# Shaping a minibinder against YceI

The target was the protein YceI from Bacteroidota, and the sequence used may represent a single domain of it.

Target sequence: MTRHLSLSAALLLATAACAQERYATRTGHIAFQSETPLEKIEAHNHKATSVFDVTTMAFEMAVLMKGFEFEKALMQEHFNENYVESDKYPKATFKGKVTGITAEDLKQSGSKAVTVEGELTLHGVTKPVKATGTMGLEPGGAIRASGTFTVKPEDHAITIPGMVRDNIAKEIAVTVQVDLTKL

The starting binder, a helical miniprotein of 71 residues: DEEGERRFAALLEEMEERLRAGGVTDEAEIQARLAVAEMAVADIDEPTEESLAEIDRKMKEFVREYLRRRQ

The predicted pose of the binder on its target:
């Protein structure tokens, strides 16, 4: 149950009152890689949306699955139609918290190692994820963050046909990079 | 669904126009404010006319308050 619009409306009001405490972007970069002896597959999405709240350390992301670009158009078609079923499950979302850095750290330029823990909803299935990376305030005032984690397609009910199972890794490496602008 | 997506896209376009009319020229600042609306909608399973109208009203207030603070 989404807690519907009432919860979302309250969150929007809170953001208006605390705008200088949050950072956001619509051009986050998500890449994933599947590498096996038979094939290396990589895809990129440069339109991920993210919001980070410095007061609570809450970190959220959302991305449209159809925005992932593959080198091979046929692989992109299979990804959307057969693997993630993007017409039925158009987006992936993540909600979590950052540890390893404090609001005080983010008042000065610098970068620190961080852990981000939360829940990833992909293909309609929600699972815990732990990512590691870095976060810091850039001299120009943006927050730059990057991180990595792995995803098992089977954990999200994504079926890889037996004919191509040897071509696709059981664990997919995911990298995230965002430059977040102060609200 | 398809109509809801069109209405949300129109909301984002109007937000962008209001920000630019208010003197905001930095693309990163504009896009960051649009991200607030996108994240608010991200967890809605089936948007309704009421839910989109409420988001529209709140985002207009959000933009208005932001522009006032910039002065």
């Amino acid at each position: 149950m989404t807690r519907h619009l009432s919860l979302s409306a309250a969150l929007l009001l809170a953001t208006a009152a605390c705008a200088q405490e949050r950072y956001a972007t619509r051009t986050g970069h998500i890449a994933f890689q599947s590498e096996t002896p038979l094939e290396k597959i990589e895809a990129h999405n440069h339109k991920a949306t993210s919001v980070f709240d410095v007061t609570t350390m809450a970190f959220e992301m959302a991305v449209l699955m159809k925005g992932f670009e593959f080198e091979k158009a046929l692989m992109q078609e299979h990804f959307n139609e057969n693997y993630v079923e993007s017409d039925k499950y158009p987006k992936a979302t993540f909600k979590g918290k950052v540890t390893g850095i404090t609001a005080e750290d983010l008042k000065q330029s610098g970068s620190k190692a961080v852990t981000v823990e939360g829940e990833l909803t992909l293909h309609g299935v929600t699972k815990p994820v732990k990512a590691t990376g870095t976060m810091g305030l850039e001299p120009g005032g943006a927050i730059r963050a990057s991180g990595t984690f792995t995803v098992k397609p089977e954990d999200h009910a994504i079926t890889i046909p037996g004919m191509v199972r040897d071509n696709i890794a059981k664990e997919i490496a995911v990298t995230v990079q965002v430059d977040l602008t102060k609200l | 669904d398809e109509e809801g997506e069109r209405r949300f896209a129109a909301l984002l376009e109007e937000m962008e126009e209001r920000l630019r009319a208010g003197g905001v020229t930095d693309e990163a600042e504009i896009q960051a404010r649009l991200a607030v609306a996108e994240m608010a909608v991200a967890d809605i399973d089936e948007p309704t006319e009421e839910s989109l109208a409420e988001i529209d009203r709140k985002m207009k207030e959000f933009v208005r308050e932001y522009l006032r603070r910039r002065q």

The site lay mostly on the target's strands. It offered nonpolar side chains at A24, V51 and A62, along with L183 in a loop, and positive charges at R26, K91 and K95. The binder initially laid helix 2 across this surface, while helix 3 met leucines near the target's N-terminus.

Nothing here was measured: both the structures and the outcomes were computed predictions. In each round, a script made substitutions in the working design, meaning the best binder up to that point.

## Round 1: A28K/R33V

A28K/R33V ranked better than the starting design and became the working design. Both helix 2 positions kept their target partners, T181 for position 28 and L183 for position 33. Valine plausibly suited that leucine better than a charged arginine did, although neither substitution was tested alone. As the pose shifted, binder A32 reached target L183 and binder V36 reached target V51, while binder E38 stopped packing against target R26.

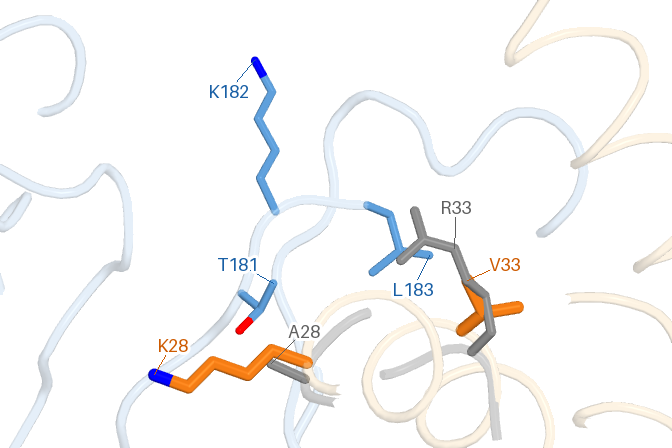
R33V and A28K are shown near target T181, K182 and L183, with old side chains in gray, new ones in orange and target residues in blue. Here and below, any dashes link polar atoms that lie close in one sampled model; the discussion ignores those that don't recur across predictions.

## Round 2: A35S/I44E

With A35S/I44E, the binder ranked far worse, and the pair was dropped. In helix 2, A35 had rested against target T25 and R26, whereas I44, in the following loop, had only grazed target K91. The variant could not be placed reliably. Even a small hydroxyl may have been unwelcome at position 35, but the new charge at 44 could also have contributed.

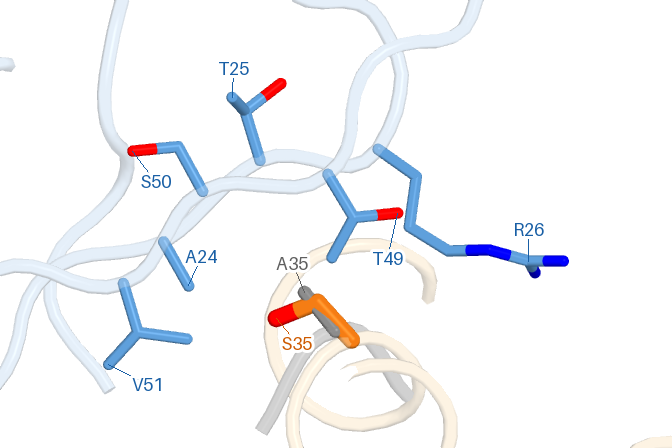
A35S is shown among target A24, T25, R26 and T49.

## Round 3: A42V/M59S

A42V/M59S ranked better and was carried forward. Loop position 42 kept its hydrogen bond to target K91, a backbone interaction available to either residue. Position 59 in helix 3 had no consistent target contact as methionine or serine. Elsewhere, binder S51 gained contact with target L5, while binder A35 and M39 lost target T25 and S50, respectively. These changes did not readily explain the improvement.

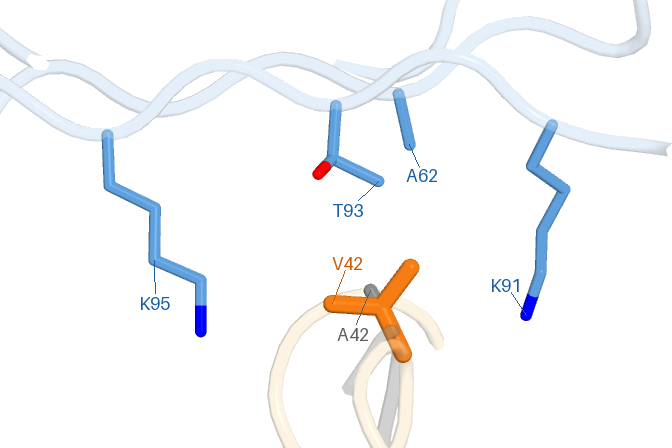
A42V appears beside target A62, K91, T93 and K95.

## Round 4: L12Y/K28R/I55M/F62D

The combination L12Y/K28R/I55M/F62D ranked far worse and was discarded. In helix 3, F62 had packed against target L13 and A16, but aspartate merely brushed L11. The pose shifted, position 55 traded target L5 for L7, and binder S51 and K58 lost their leucine contacts. Arginine at 28 scarcely reached target T181, and position 12 in helix 1 stayed at the fringe of target R26. Exchanging an aromatic ring for a charge beside nonpolar residues was one likely cost among several.

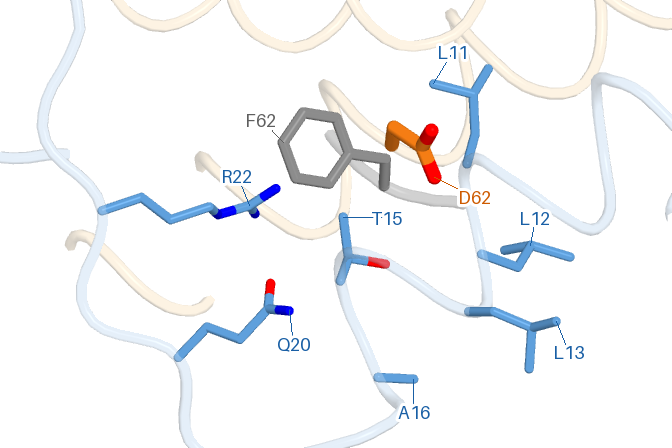
F62D is drawn with target L11, L12, L13 and A16.

## Round 5: Q31Y/A32I/L52W/I55D

Q31Y/A32I/L52W/I55D ranked far worse, leaving the working design unchanged. Binder Q31 had hydrogen-bonded to target R26, and binder A32 had nestled against target A24, T181 and L183. In helix 3, I55 had touched target L5, while L52 had no regular partner. No dependable pose emerged. Larger side chains may have crowded the contact face of helix 2, though their effect could not be separated from the helix 3 changes.

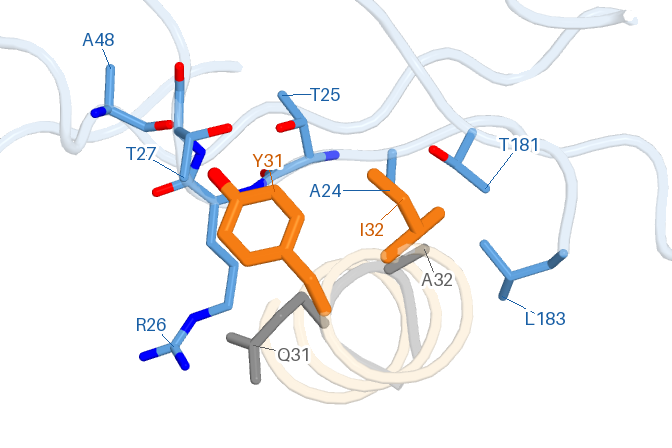
A32I and Q31Y are overlaid on the earlier pose, near target A24, R26, T181 and L183.

## Round 6: D43N/I44W

The loop substitutions D43N/I44W ranked worse and were not kept. D43 had formed a salt bridge with target K95, whereas neutral asparagine made only glancing contact with target R3, T93 and K95. Position 44 packed against target L5 both before and after. The lost charge pair was a reasonable explanation, but the bulkier tryptophan and a shift in pose may also have mattered.

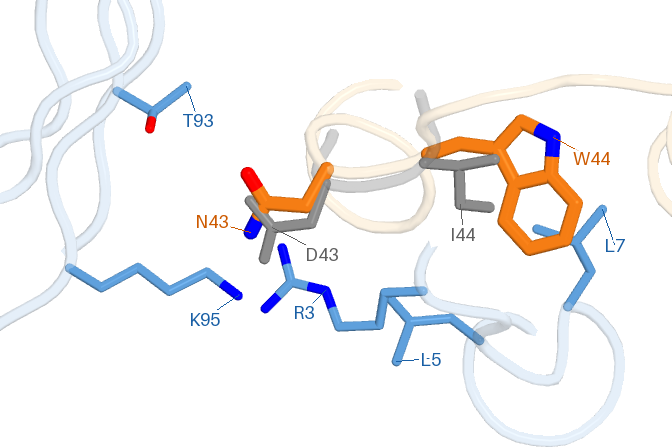
D43N and I44W are shown with target R3, L5, T93 and K95.

## Round 7: E29L/V36G/A37V/R64E

E29L/V36G/A37V/R64E ranked better, and all four substitutions entered the working design. E29 had hardly touched target T181, but leucine packed against target L183, a natural nonpolar pairing. Glycine at 36 gave up valine's packing on target V51 and L183, keeping only a faint contact with V51. Positions 37 and 64 remained without steady target partners.

The pose also moved. Binder D45 gained a salt bridge with target K91, and binder A35 and E38 recovered their packing on target T25 and R26, respectively. Binder S51 and K58 let go of target L5 and L13. The gain may therefore have reflected a reseating of helix 2 and its loop.

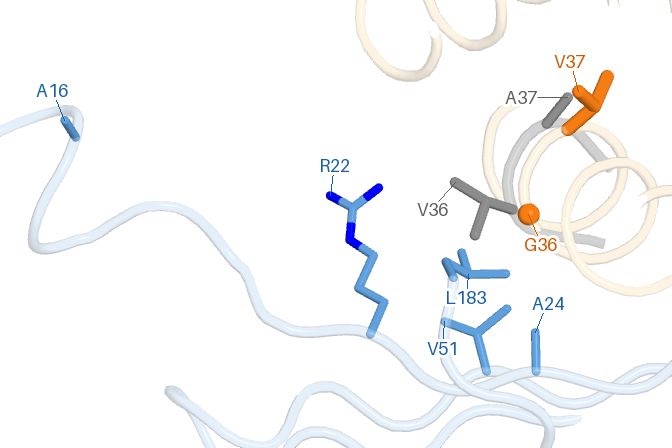
V36G and A37V appear near target A24, V51 and L183.

## Round 8: L34V/M39R/V42E/R69D

After L34V/M39R/V42E/R69D, the design ranked far worse and was set aside. Binder M39 had lain across target T49, V51, E60, M61 and A62. Binder L34 had leaned on target R26, V42 had engaged target K91, and R69 had skimmed target A19 and Q20. The variant had no trustworthy placement. Arginine may have been too polar for the methionine's site despite the nearby target E60, although the other substitutions clouded that reading.

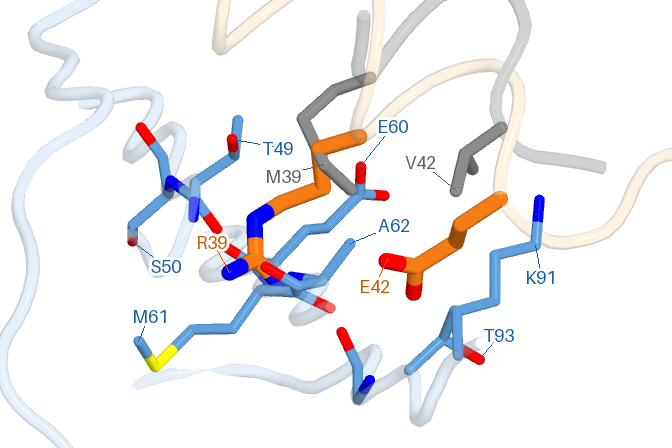
M39R and V42E are superimposed on the earlier pose, beside target T49, E60, A62 and K91.

## Round 9: L29S/A35D/D45E/R69L

L29S/A35D/D45E/R69L ranked far worse, so the working design stood. The substitutions altered the binder's partners for target L183 (L29), T25 and R26 (A35), and K91 (D45), as well as the peripheral R69. The resulting pose was too uncertain to interpret. Aspartate at 35 might seem a good match for target R26, but a charge in a close packing position can be costly to strip of water. Losing the leucine offered another possible cause.

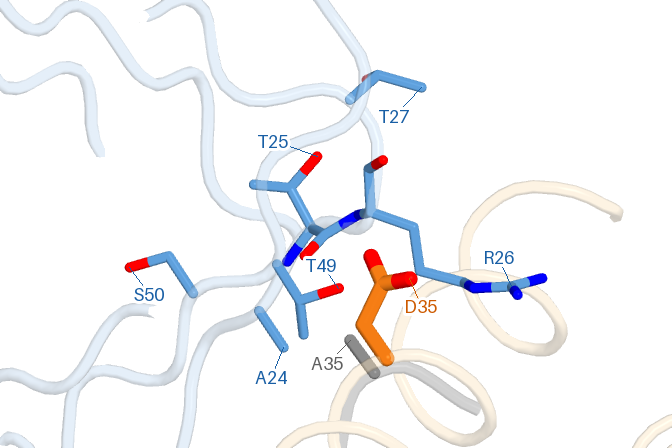
A35D is laid onto the earlier pose, near target A24, T25 and R26.

## Round 10: V33A/M39Q

The pair V33A/M39Q ranked far worse and was dropped. No reliable complex was predicted. Binder V33 had been only marginally in touch with target L183, whereas M39 had packed broadly over the strands around target V51 and A62. Glutamine is about as long as methionine but ends in a polar amide, so lost nonpolar packing at 39 seemed the likelier cause, though it was not isolated.

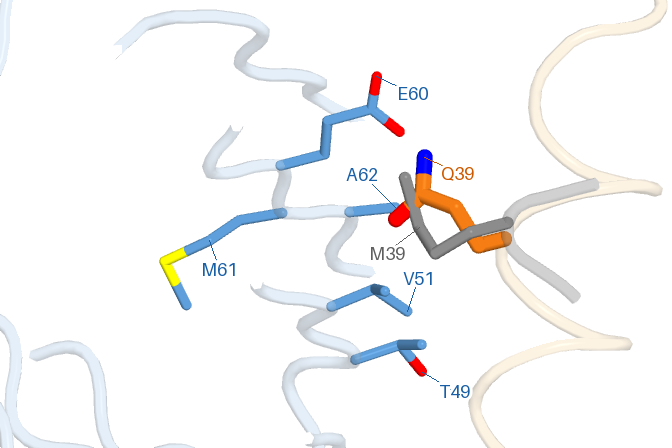
M39Q is overlaid on the earlier pose, among target T49, V51, E60, M61 and A62.

## Round 11: A35Q/Y66V

A35Q/Y66V ranked far worse and was not adopted. Binder A35 had fitted against target T25 and R26, and Y66 in helix 3 had packed against target L183. The variant's position could not be established. Glutamine may have needed more room than the site allowed, while valine may have been too short to replace tyrosine.

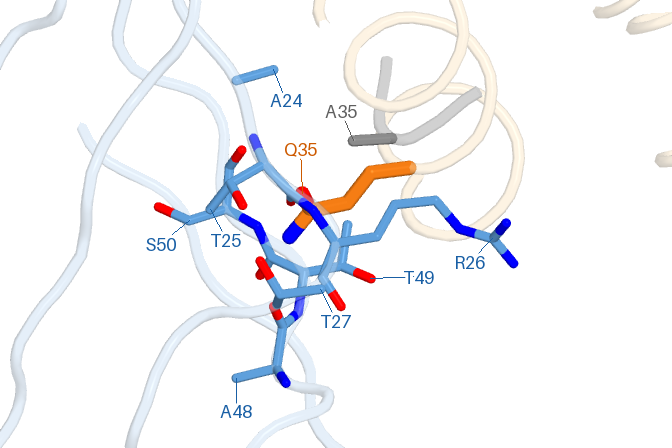
A35Q is placed on the earlier pose, beside target T25, R26 and T49.

## Round 12: Q31S/A35Q

With Q31S/A35Q, the binder ranked far worse, and the working design was retained. Again there was no credible pose. The shorter serine may have forfeited Q31's hydrogen bond to target R26. However, every replacement of binder A35, whether serine, aspartate or glutamine, had accompanied a large drop. That pattern suggested a need for a small nonpolar residue against target T25 and R26, although A35 was never changed alone.

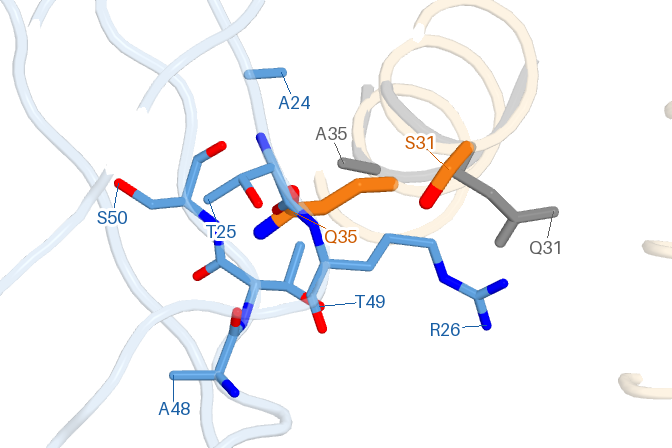
A35Q and Q31S are superimposed on the earlier pose, near target A24, T25 and R26.

## Round 13: K28D/L29E/I30L/D56Y

K28D/L29E/I30L/D56Y ranked far worse and was discarded. Aspartate at 28 barely reached target T181, where lysine had packed, and glutamate at 29 lost leucine's contact with target L183. Positions 30 and 56 had no lasting target contacts in either design. The acidic pair probably offered too little nonpolar surface to the target's C-terminal end, though effects within the binder remained possible.

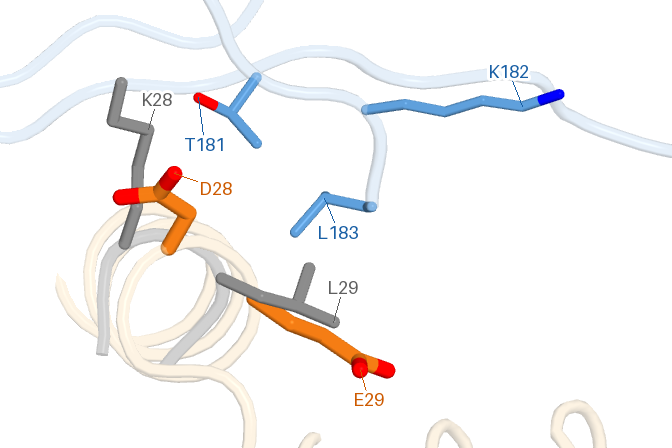
L29E and K28D are drawn beside target T181, K182 and L183.

## Round 14: S51A/A53E

S51A/A53E ranked about the same and was not carried forward. Neither helix 3 position engaged the target consistently before or after substitution, which fitted the lack of a clear effect.

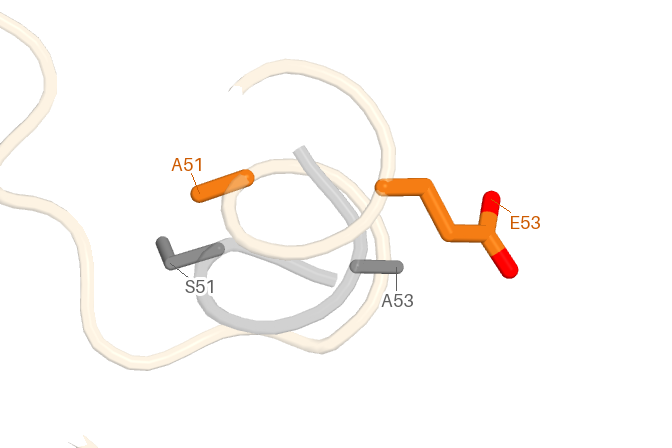
S51A and A53E are shown with no target residue close enough to draw.

## Round 15: M39Y/R69S

The M39Y/R69S variant ranked far worse and was set aside. Tyrosine kept packing against target V51 and E60 and added a hydrogen bond to E60, but lost methionine's contacts with T49, M61 and A62. Position 69 lost its faint contact with target A19 and Q20, while binder A35 gained target A24. The rigid ring probably followed the strand surface less well than flexible methionine, and the new contacts evidently did not compensate.

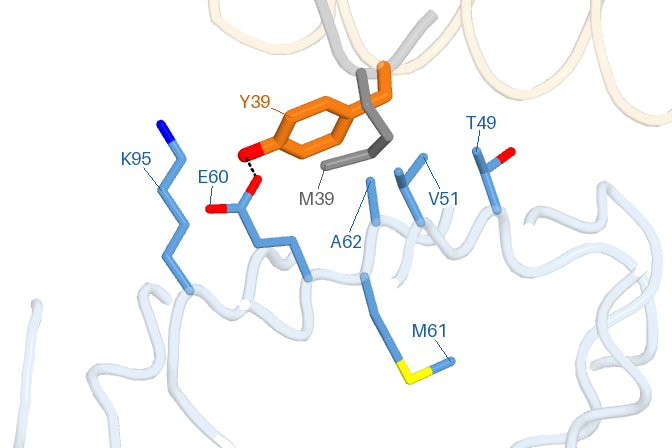
M39Y appears among target T49, V51, E60, M61 and A62.

## The resulting design

The best design overall came from round 7 and ranked far better than the start, with a confidently predicted interface. It carried A28K/E29L/R33V/V36G/A37V/A42V/M59S/R64E.

Final sequence: DEEGERRFAALLEEMEERLRAGGVTDEKLIQAVLAGVEMAVVDIDEPTEESLAEIDRKSKEFVEEYLRRRQ

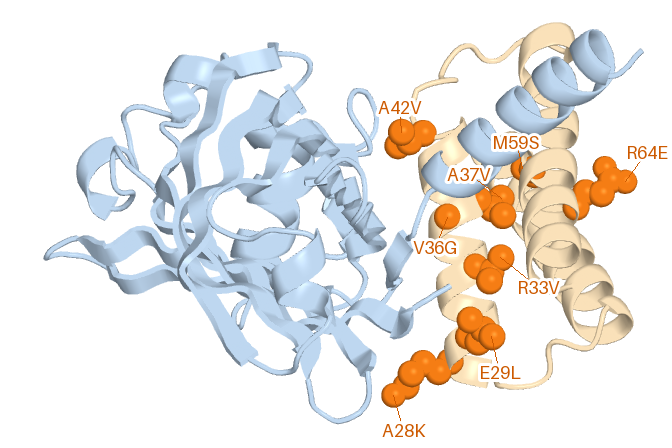
The whole final complex is shown with the target in pale blue, the binder in pale orange and side chains that differ from the start as orange spheres.

## What the predictions favored

The predictions favored an interface carried by binder helix 2 and the following loop. At its center were a flexible, nonpolar methionine at 39, lying over target V51 and its neighbors, and small alanines at 32 and 35, close to target A24, T25 and R26. Binder Q31, L34 and E38 met target R26 with a hydrogen bond, packing and a salt bridge, respectively, though E38 was never varied.

Toward the target's C-terminus, the favored design placed lysine at 28 against T181, and leucine at 29 and tyrosine at 66 against L183. In the binder's loop, acidic D43 and D45 paired with target K95 and K91, supported by the backbone hydrogen bond from position 42 to K91.

The changes to avoid were larger or polar residues at 35, charged, polar or aromatic replacements at 39, an acidic pair at 28 and 29, and loss of the charge at 43. Because substitutions always came in groups, each preference remained an inference, best supported at positions 35 and 39.